Researcher: The target is a CR-type domain-containing protein from a candidate division Zixibacteria bacterium, possibly just one domain of it: MAMKIEIVERSGNAVVVECGSCRGTGESRHKRFCKACNGTGHVTLMCESEEIPIVSCSSCHGTGESQELVYCRACQGVGVVPAYGKYKIRKVERVD

The starting binder is an antibody Fv: VH: QVQLQESGPGLVKPSETLSLTCTVSGGSIRNYIWSWIRQPPGKGLEWIGYITSNGRALYNPSLRSRVTISVDTSKNQFSLKLSSVTAADTAVYYCARVLYDGVSMGDAFDIWGQGTMVTVSS VL: DIQMTQSPSSLSASVGDRVTITCQASQDIDKYLNWYQQKPGKAPKLLIYDATNLQTGVPSRFSGSGSGTDFTFTISSLQPEDIATYYCQQGYDAPLTFGLGTKVDIK

In silico complex, binder last:
């Protein structure tokens, strides 16, 4: 089931998105912190260029999980990716 | 190569506060979760708690009322305070990094400090 | 809290022997069981995470198996440098908990 894409902020090549695996809570299912977002609920996608659309990860359909309790390797738990190009995941230091 | 080193007083009086610092070198404290774990002499390991690099902490319920873990990203350090100590708090204290490989949702500790012995005695 | 029961508490074996240590969780922890080696006076060292994944730099004679509640750690051919205490640890639910350890000695 595809998850809603939540873009929080876009500034140049950087796009802040809601972490798909924890649904923006920063918490995993078992009273622990989500490691994909370092407990913040969001990550920054550092794209190759401006204006690249953000889409659901085709491997996990936006869930951030490949199976129960395993992060999707393709998106590393985030659930969304740039539509094309290389990118890096940078964990957000605060959520404000 | 990331390395962790504990520092702080090795002797603490009963009822006082144990205070330790873990310094991370060879890598950034950011983007990982950092833990304190202790081991009484000749005994097993007890998880104290851990903290994200943005300051969210989770504690073992057995110690929650007495423990505070803090992080200072500008110094590449995180710290432990344990108040109202007794002889039962005598242990080797370790700092450790929580493993993140991009796939595992479970928590393991992939990098440990050398440990520092803290004795609670008058 | 998830209690981890480790057995045996100690064992002695000869160099070259196959050594097996077991760990049982008080409830289903899926595959999130980790194994550590601790030599006297040293910090624990992660050997295996998530039941079967060998940590980088760890010799291939170490292996792990299991899921759910029952887990096994194996040294296929015991070496003199493997004298240590081995701990299991569940990474599934907080508080994170360890087994009491298995001390391995050479005969």
């Amino acid at each position: 089931m595809a998850m809603k894409i939540e873009i929080v902020e876009r500034s140049g090549n950087a796009v802040v998105v809601e972490c798909g695996s924890c649904r923006g809570t920063g918490e995993s299912r078992h009273k622990r912190f989500c490691k994909a977002c370092n407990g913040t609920g969001h990550v920054t996608l550092m794209c190759e260029s401006e204006e690249i659309p953000i889409v659901s990860c085709s491997s996990c359909h936006g869930t951030g999980e490949s199976q129960e309790l395993v992060y999707c390797r393709a998106c590393q738990g985030v659930g969304v990716v740039p539509a094309y190009g290389k990118y890096k995941i940078r964990k957000v230091e605060r959520v404000d | 190569q990331v390395q962790l080193q504990e520092s702080g007083p090795g002797l603490v009086k009963p009822s006082e506060t144990l205070s330790l610092t873990c310094t991370v070198s060879g890598g950034s404290i950011r983007n990982y979760i950092w833990s304190w774990i202790r081991q009484p002499p000749g005994k097993g390991l007890e998880w104290i708690g851990y903290i994200t690099s943005n300051g969210r902490a989770l504690y073992n319920p057995s110690l929650r009322s007495r423990v505070t873990i803090s992080v200072d990203t500008s110094k590449n350090q995180f710290s432990l305070k344990l108040s109202s100590v007794t002889a039962a708090d005598t242990a080797v204290y370790y700092c450790a990094r929580v493993l993140y490989d991009g796939v595992s949702m479970g928590d393991a500790f992939d990098i440990w400090g050398q440990g520092t012995m803290v004795t609670v005695s008058s | 809290d998830i209690q981890m029961t480790q057995s045996p508490s100690s064992l002695s074996a000869s160099v070259g022997d196959r050594v097996t240590i077991t760990c049982q969780a008080s409830q289903d922890i899926d595959k999130y069981l980790n194994w550590y080696q601790q030599k006297p006076g040293k910090a624990p060292k992660l050997l295996i995470y998530d039941a079967t994944n060998l940590q980088t730099g760890v010799p291939s004679r170490f292996s792990g198996s299991g899921s759910g509640t029952d887990f096994t750690f194996t040294i296929s051919s015991l070496q003199p440098e493997d004298i240590a205490t081995y701990y299991c640890q569940q990474g599934y639910d907080a508080p994170l908990t360890f087994g009491l350890g298995t001390k391995v000695d050479i005969k």

How does it sit?

Modeller: The structures and binding effects here are all predicted, not measured. HC and LC mark the antibody's heavy and light chains, each numbered sequentially; other residues are the target's.

The antibody grips the target's loops. HC CDR2 gathers around target Phe33, while HC CDR3 directs backbone hydrogen bonds at target Lys35 and lies along Leu69 to Tyr71. HC Asp107 forms salt bridges with target Arg32 and Lys35, and LC CDR3 meets target His30 to Arg32. This design is our first template, and only an improvement displaces it.

Researcher: The first round is HC Y50L. Which binds more tightly, variant or template?

Modeller: Neither; they are predicted to be equivalent, so the template stays. HC Tyr50 rests against target Phe33 and hydrogen-bonds to its backbone. Leucine keeps only the packing, while HC Ile33 gains contact with target Lys35 and Asn38. The tyrosine's bond seems dispensable.

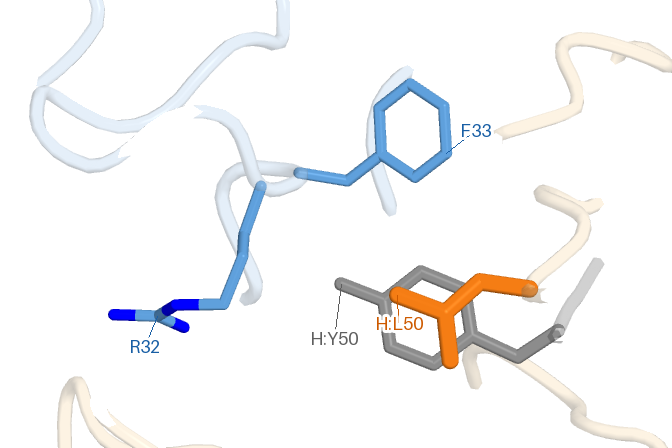
HC Y50L beside target Arg32 and Phe33, with the old side chain gray, the new one orange and target residues blue. Only one of the repeated predictions is pictured each time, with dashes for its possible hydrogen bonds; the text goes by what most predictions agree on, which may be fewer bonds.

Researcher: Does HC I33V leave affinity intact?

Modeller: No, predicted affinity drops sharply. HC Ile33 only grazes target Phe33, Lys35 and Asn38, yet with valine, one carbon smaller, no reliable bound arrangement emerges. Such light contacts don't explain so large a loss.

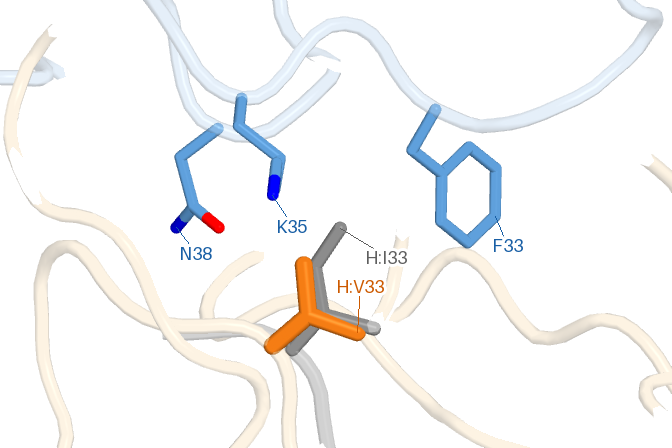
HC I33V with target Phe33, Lys35 and Asn38.

Researcher: How does HC G106W affect the bound state?

Modeller: The modelled bound state is strongly destabilised. HC Gly106 hydrogen-bonds to target Lys35 through its backbone, and the tryptophan variant cannot be placed with confidence. A backbone approaching this closely probably leaves no room for a large ring.

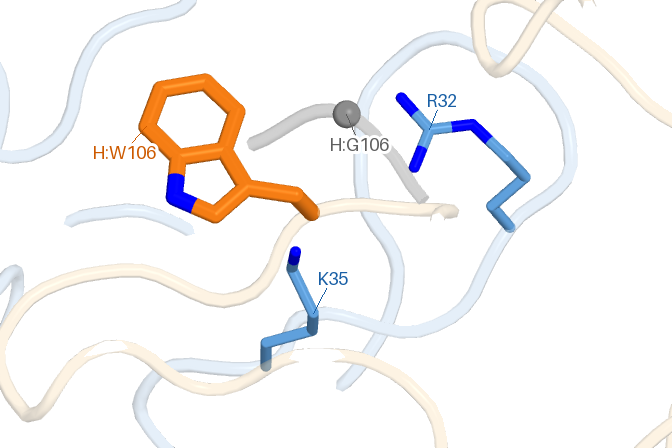
HC G106W laid onto the template's pose, with target Arg32 and Lys35.

Researcher: Would HC S104D be a step backward?

Modeller: Yes, predicted binding worsens. HC Ser104 makes a backbone hydrogen bond to target Lys35, whereas aspartate finds no lasting contact. HC Leu99 and HC Tyr100 also lose their hold on that lysine. An acid near a lysine looks attractive, but here it may disturb the loop that cradles it.

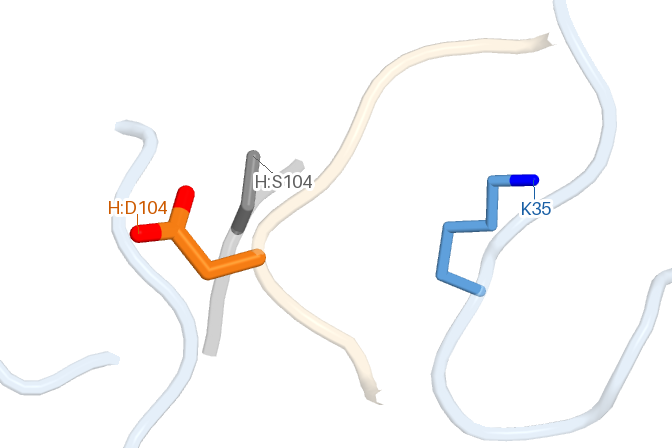
HC S104D beside target Lys35.

Researcher: Does HC R56L together with LC D93Q raise, lower or preserve binding?

Modeller: The pair is predicted to preserve it, so neither is adopted. HC Arg56 gives up a salt bridge to target Glu27 and hydrogen bonds to the Thr25 and Gly39 backbones; leucine lies against Phe33 and Gly39. LC Gln93 keeps the aspartate's contact with target His30 but lacks its salt bridge to Lys31. Those polar links may add little, or the replacements may offset each other.

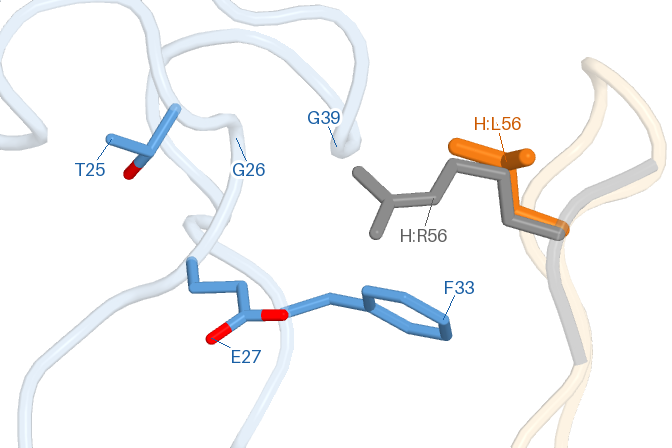
HC R56L with target Thr25, Gly26, Glu27, Phe33 and Gly39.

Researcher: Compare HC D107F with the template. Which binds more tightly?

Modeller: The template, by a wide predicted margin. HC Asp107 pairs with target Arg32 and Lys35, and phenylalanine yields no convincing complex. A bulky, uncharged ring probably fits poorly between these positive side chains.

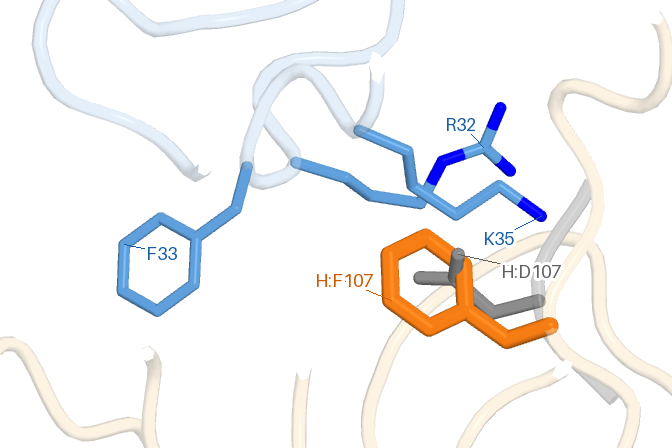
HC D107F with target Arg32, Phe33 and Lys35.

Researcher: Is affinity intact after HC M105V?

Modeller: No, computed affinity falls steeply. HC Met105 nestles among target Glu65, Leu69, Val70 and Tyr71, with its backbone bonded to Arg32. With valine, the binding position becomes uncertain. A short, branched side chain probably cannot follow the surface that flexible methionine covers.

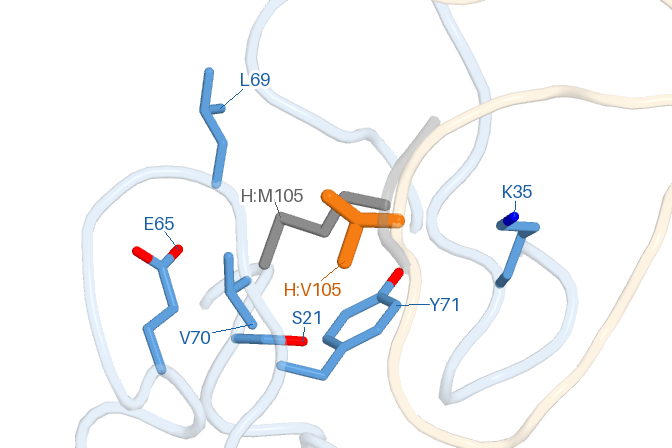
HC M105V laid onto the template's pose, with target residues including Glu65, Leu69, Val70 and Tyr71.

Researcher: What does HC G102S do to the bound state?

Modeller: Its predicted stability is essentially unaltered, and the template stands. HC Gly102 just brushes target Tyr71, Cys72 and Gln76. Serine settles against Gln76, but HC Tyr100 loses contact with target Lys35 and Ala36, so gains and losses may cancel.

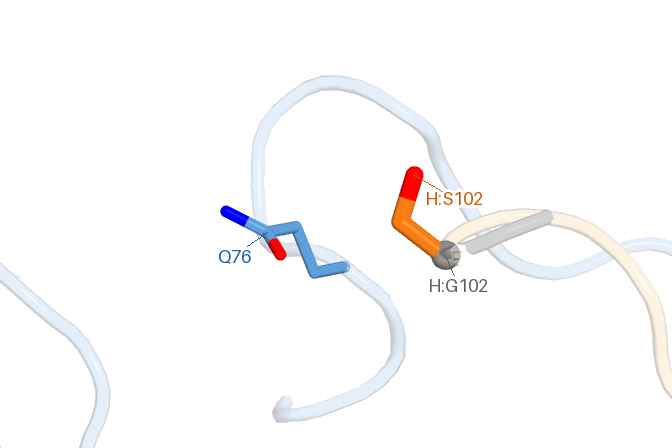
HC G102S beside target Gln76.

Researcher: Would HC N54I set the binder back?

Modeller: No, the prediction is more like standing still, so it isn't kept. HC Asn54 touches target Thr40 and Glu93, while isoleucine touches only Thr40. The Glu93 contact appears to matter little.

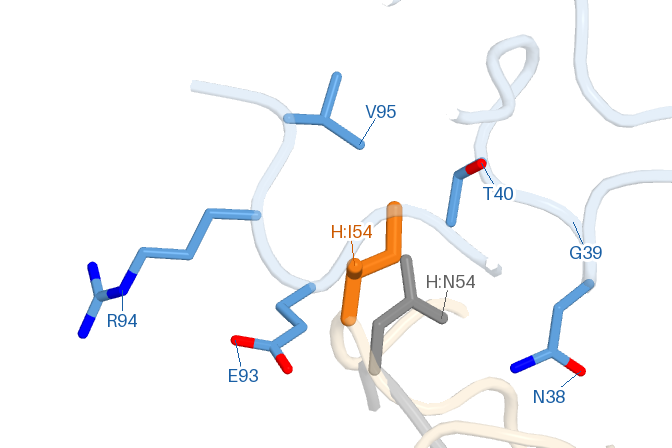
HC N54I with target residues including Thr40 and Glu93.

Researcher: Does HC Y50N raise, lower or preserve binding?

Modeller: It raises predicted binding and becomes the template. Asparagine loses the tyrosine's hydrogen bond and only skims target Phe33. HC Ile33 now presses against target Lys35 and Asn38 and bonds to Asn38 through its backbone, while HC Asp107 loses its salt bridge to Lys35. A smaller residue may let the neighbouring loop settle closer. However, leucine brought similar packing without a benefit, so size alone is not the explanation.

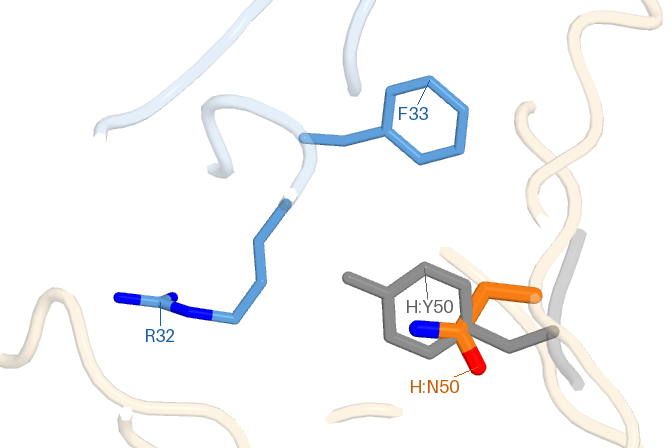
HC Y50N with target Arg32 and Phe33.

Researcher: Which binds more tightly, this new template or its LC D93S variant?

Modeller: The variant is predicted to, and it takes over as template. Serine keeps the contact with target His30 and gives up the salt bridge to Lys31. LC Ala94 also loses a backbone hydrogen bond to that lysine, while LC Asp30 gains contact with target Leu69. A small, neutral side chain may sit more comfortably here, though the contacts don't clearly account for the gain.

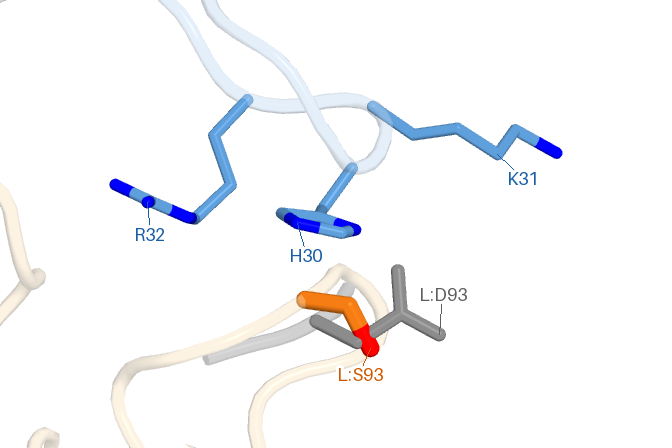
LC D93S with target His30, Lys31 and Arg32.

Researcher: Does LC G91V leave affinity intact?

Modeller: No, expected affinity drops. Valine retains the glycine's backbone hydrogen bond to target Arg32, but HC Arg30 and HC Ile33 lose contacts with target Asn38, and HC Tyr100 parts from Tyr71. The added bulk may shift how the heavy chain sits.

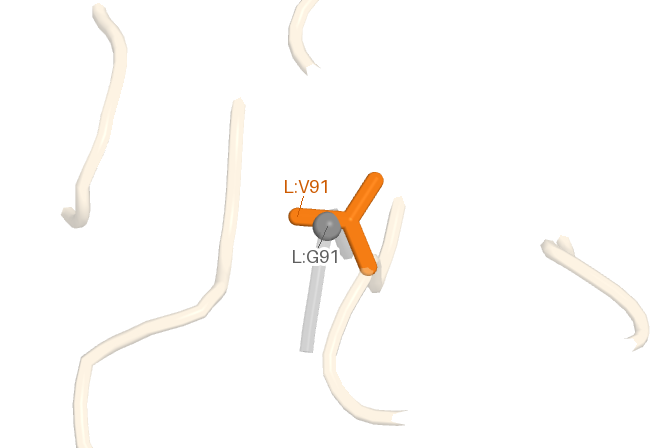
LC G91V, with no target residue close enough to be drawn.

Researcher: How would you characterise the impact of HC I33S on the bound state?

Modeller: It is greatly destabilised in the prediction. In this template, HC Ile33 lies against target Phe33, Lys35 and Asn38. Serine exchanges that packing for a hydrogen bond to Asn38, and HC Arg30 loses its own bond there. Together with the valine result, this suggests that the site needs isoleucine's full nonpolar shape.

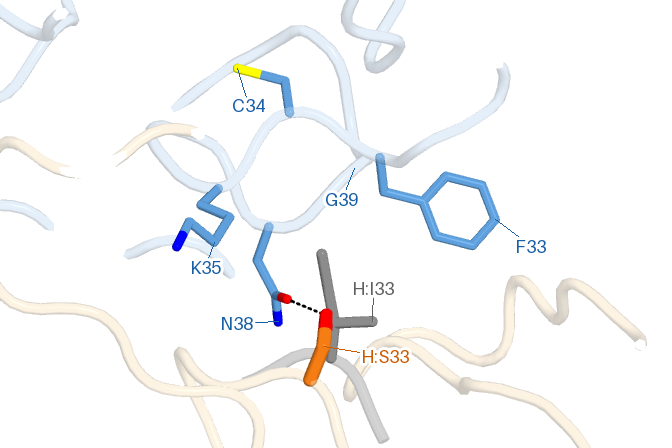
HC I33S with target Phe33, Cys34, Lys35, Asn38 and Gly39.

Researcher: Would HC Y100R with LC S93N be a step backward?

Modeller: Yes, modelled binding worsens. HC Tyr100 covers target Lys35, Ala36, Tyr71 and Lys91 and bonds to the Gln76 backbone. Arginine bonds to Asn38 but keeps only the Lys91 packing, bringing positive charges together. LC Asn93 still touches target His30, although LC Tyr92 loses its hydrogen bond there. Lost ring packing and repulsion are plausible causes, but this round cannot separate the replacements.

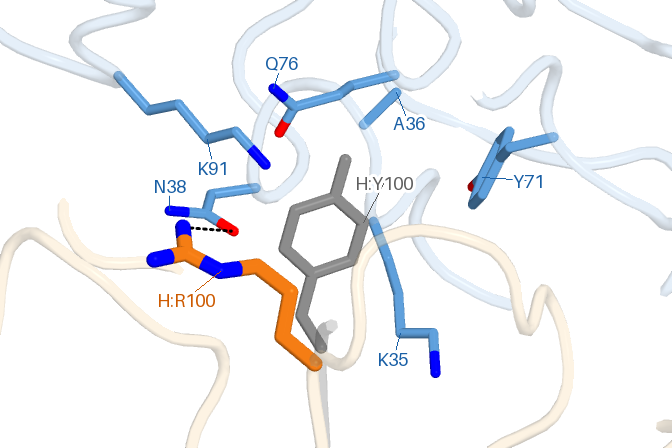
HC Y100R with target Lys35, Ala36, Asn38, Tyr71, Gln76 and Lys91.

Researcher: Does HC G106Y with LC G91L raise, lower or preserve binding?

Modeller: It lowers predicted binding severely. The backbones of HC Gly106 and LC Gly91 bond to target Lys35 and Arg32 respectively, and the variant has no dependable bound structure. Crowding would fit the earlier rounds at both positions, though each replacement's share is unknown.

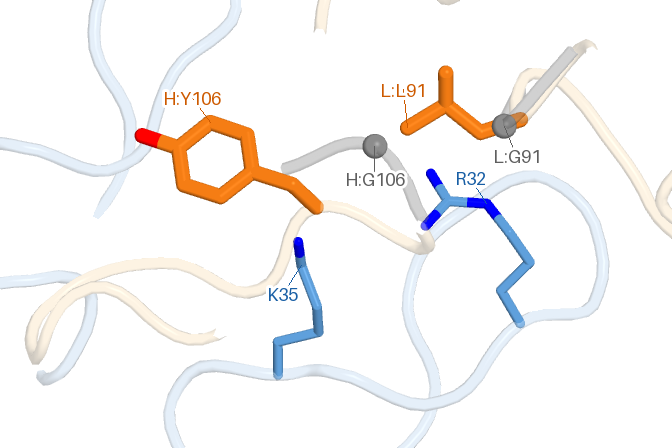
HC G106Y and LC G91L laid onto the template's pose, with target Arg32 and Lys35.

Researcher: Between LC L96Q and the template, which binds more tightly?

Modeller: Neither; their computed binding looks equivalent, and the template stays. Both side chains scarcely reach target Arg32. That arginine loses its salt bridge with HC Asp107 and its hydrogen bond with LC Gly91, and LC Tyr32 loses packing against target Leu69. The contacts don't show why this costs so little.

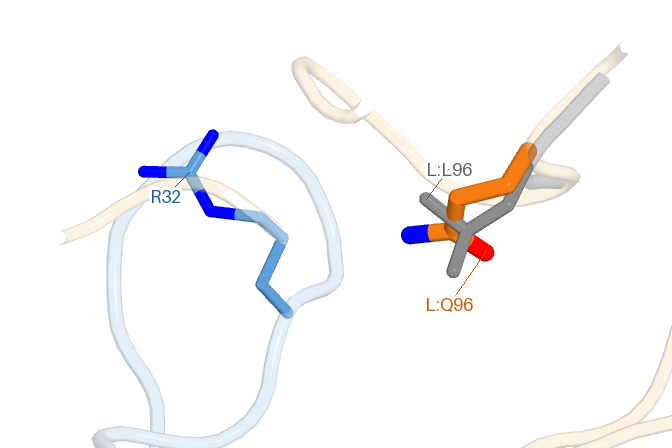
LC L96Q beside target Arg32.

Researcher: Do HC L58K and HC Y100W together leave affinity intact?

Modeller: Predicted affinity actually increases, and both are carried forward. Where HC Leu58 touches only target Phe33, lysine lies along Lys31, Arg32 and Phe33 and forms a salt bridge with Glu27. HC Trp100 keeps the tyrosine's packing against target Lys35, Ala36, Tyr71 and Lys91, without the Gln76 hydrogen bond. The new charge pair, the broader ring or both could be responsible.

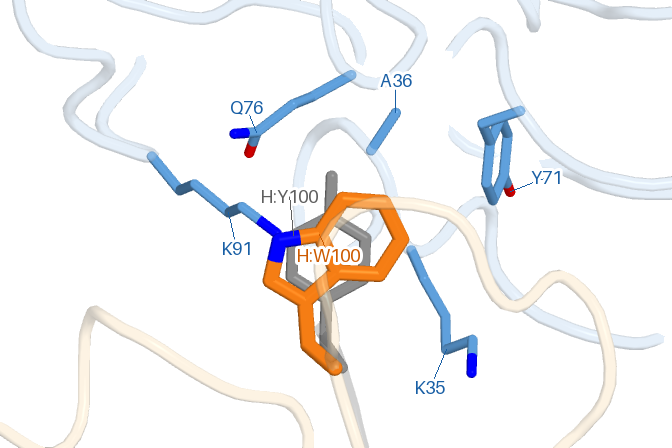
HC Y100W with target Lys35, Ala36, Tyr71, Gln76 and Lys91.

Researcher: Which design comes out best overall?

Modeller: The one carrying HC Y50N, HC L58K, HC Y100W and LC D93S. It is predicted to bind far better than the start, with a confidently modelled interface.

Its sequence is: VH: QVQLQESGPGLVKPSETLSLTCTVSGGSIRNYIWSWIRQPPGKGLEWIGNITSNGRAKYNPSLRSRVTISVDTSKNQFSLKLSSVTAADTAVYYCARVLWDGVSMGDAFDIWGQGTMVTVSS VL: DIQMTQSPSSLSASVGDRVTITCQASQDIDKYLNWYQQKPGKAPKLLIYDATNLQTGVPSRFSGSGSGTDFTFTISSLQPEDIATYYCQQGYSAPLTFGLGTKVDIK

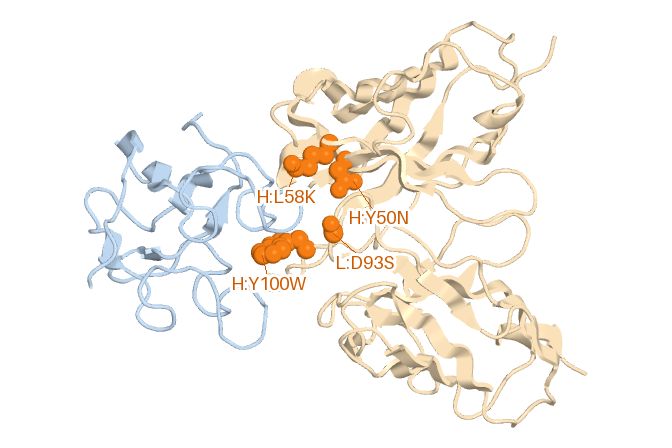
The final complex, with the target pale blue, the binder pale orange and side chains that differ from the start as orange spheres.

Researcher: What does this target want from a binder?

Modeller: The predictions favor a close fit around target Arg32, Phe33, Lys35 and Asn38, extending to Leu69 through Tyr71. That means full nonpolar side chains at HC Ile33 and HC Met105, and probably an aromatic ring at HC position 100. HC Ser104, HC Gly106 and LC Gly91 offer backbone hydrogen bonds and seem best left small and neutral. HC Asp107 is worth keeping, although in the final design it rests against target Arg32 without its salt bridges.

Around that core, the predictions favor compact polar residues at HC Asn50 and LC Ser93, plus HC Lys58 reaching target Glu27, supported only in combination with HC Trp100. HC positions 54 and 102 and LC position 96 tolerate the replacements tried. The things to avoid are shortening HC Ile33 or HC Met105, adding bulk at HC Gly106 or LC Gly91, and putting an acid at HC position 104 or a nonpolar ring at HC position 107. Positive charge beside target Lys91 may also be unwelcome.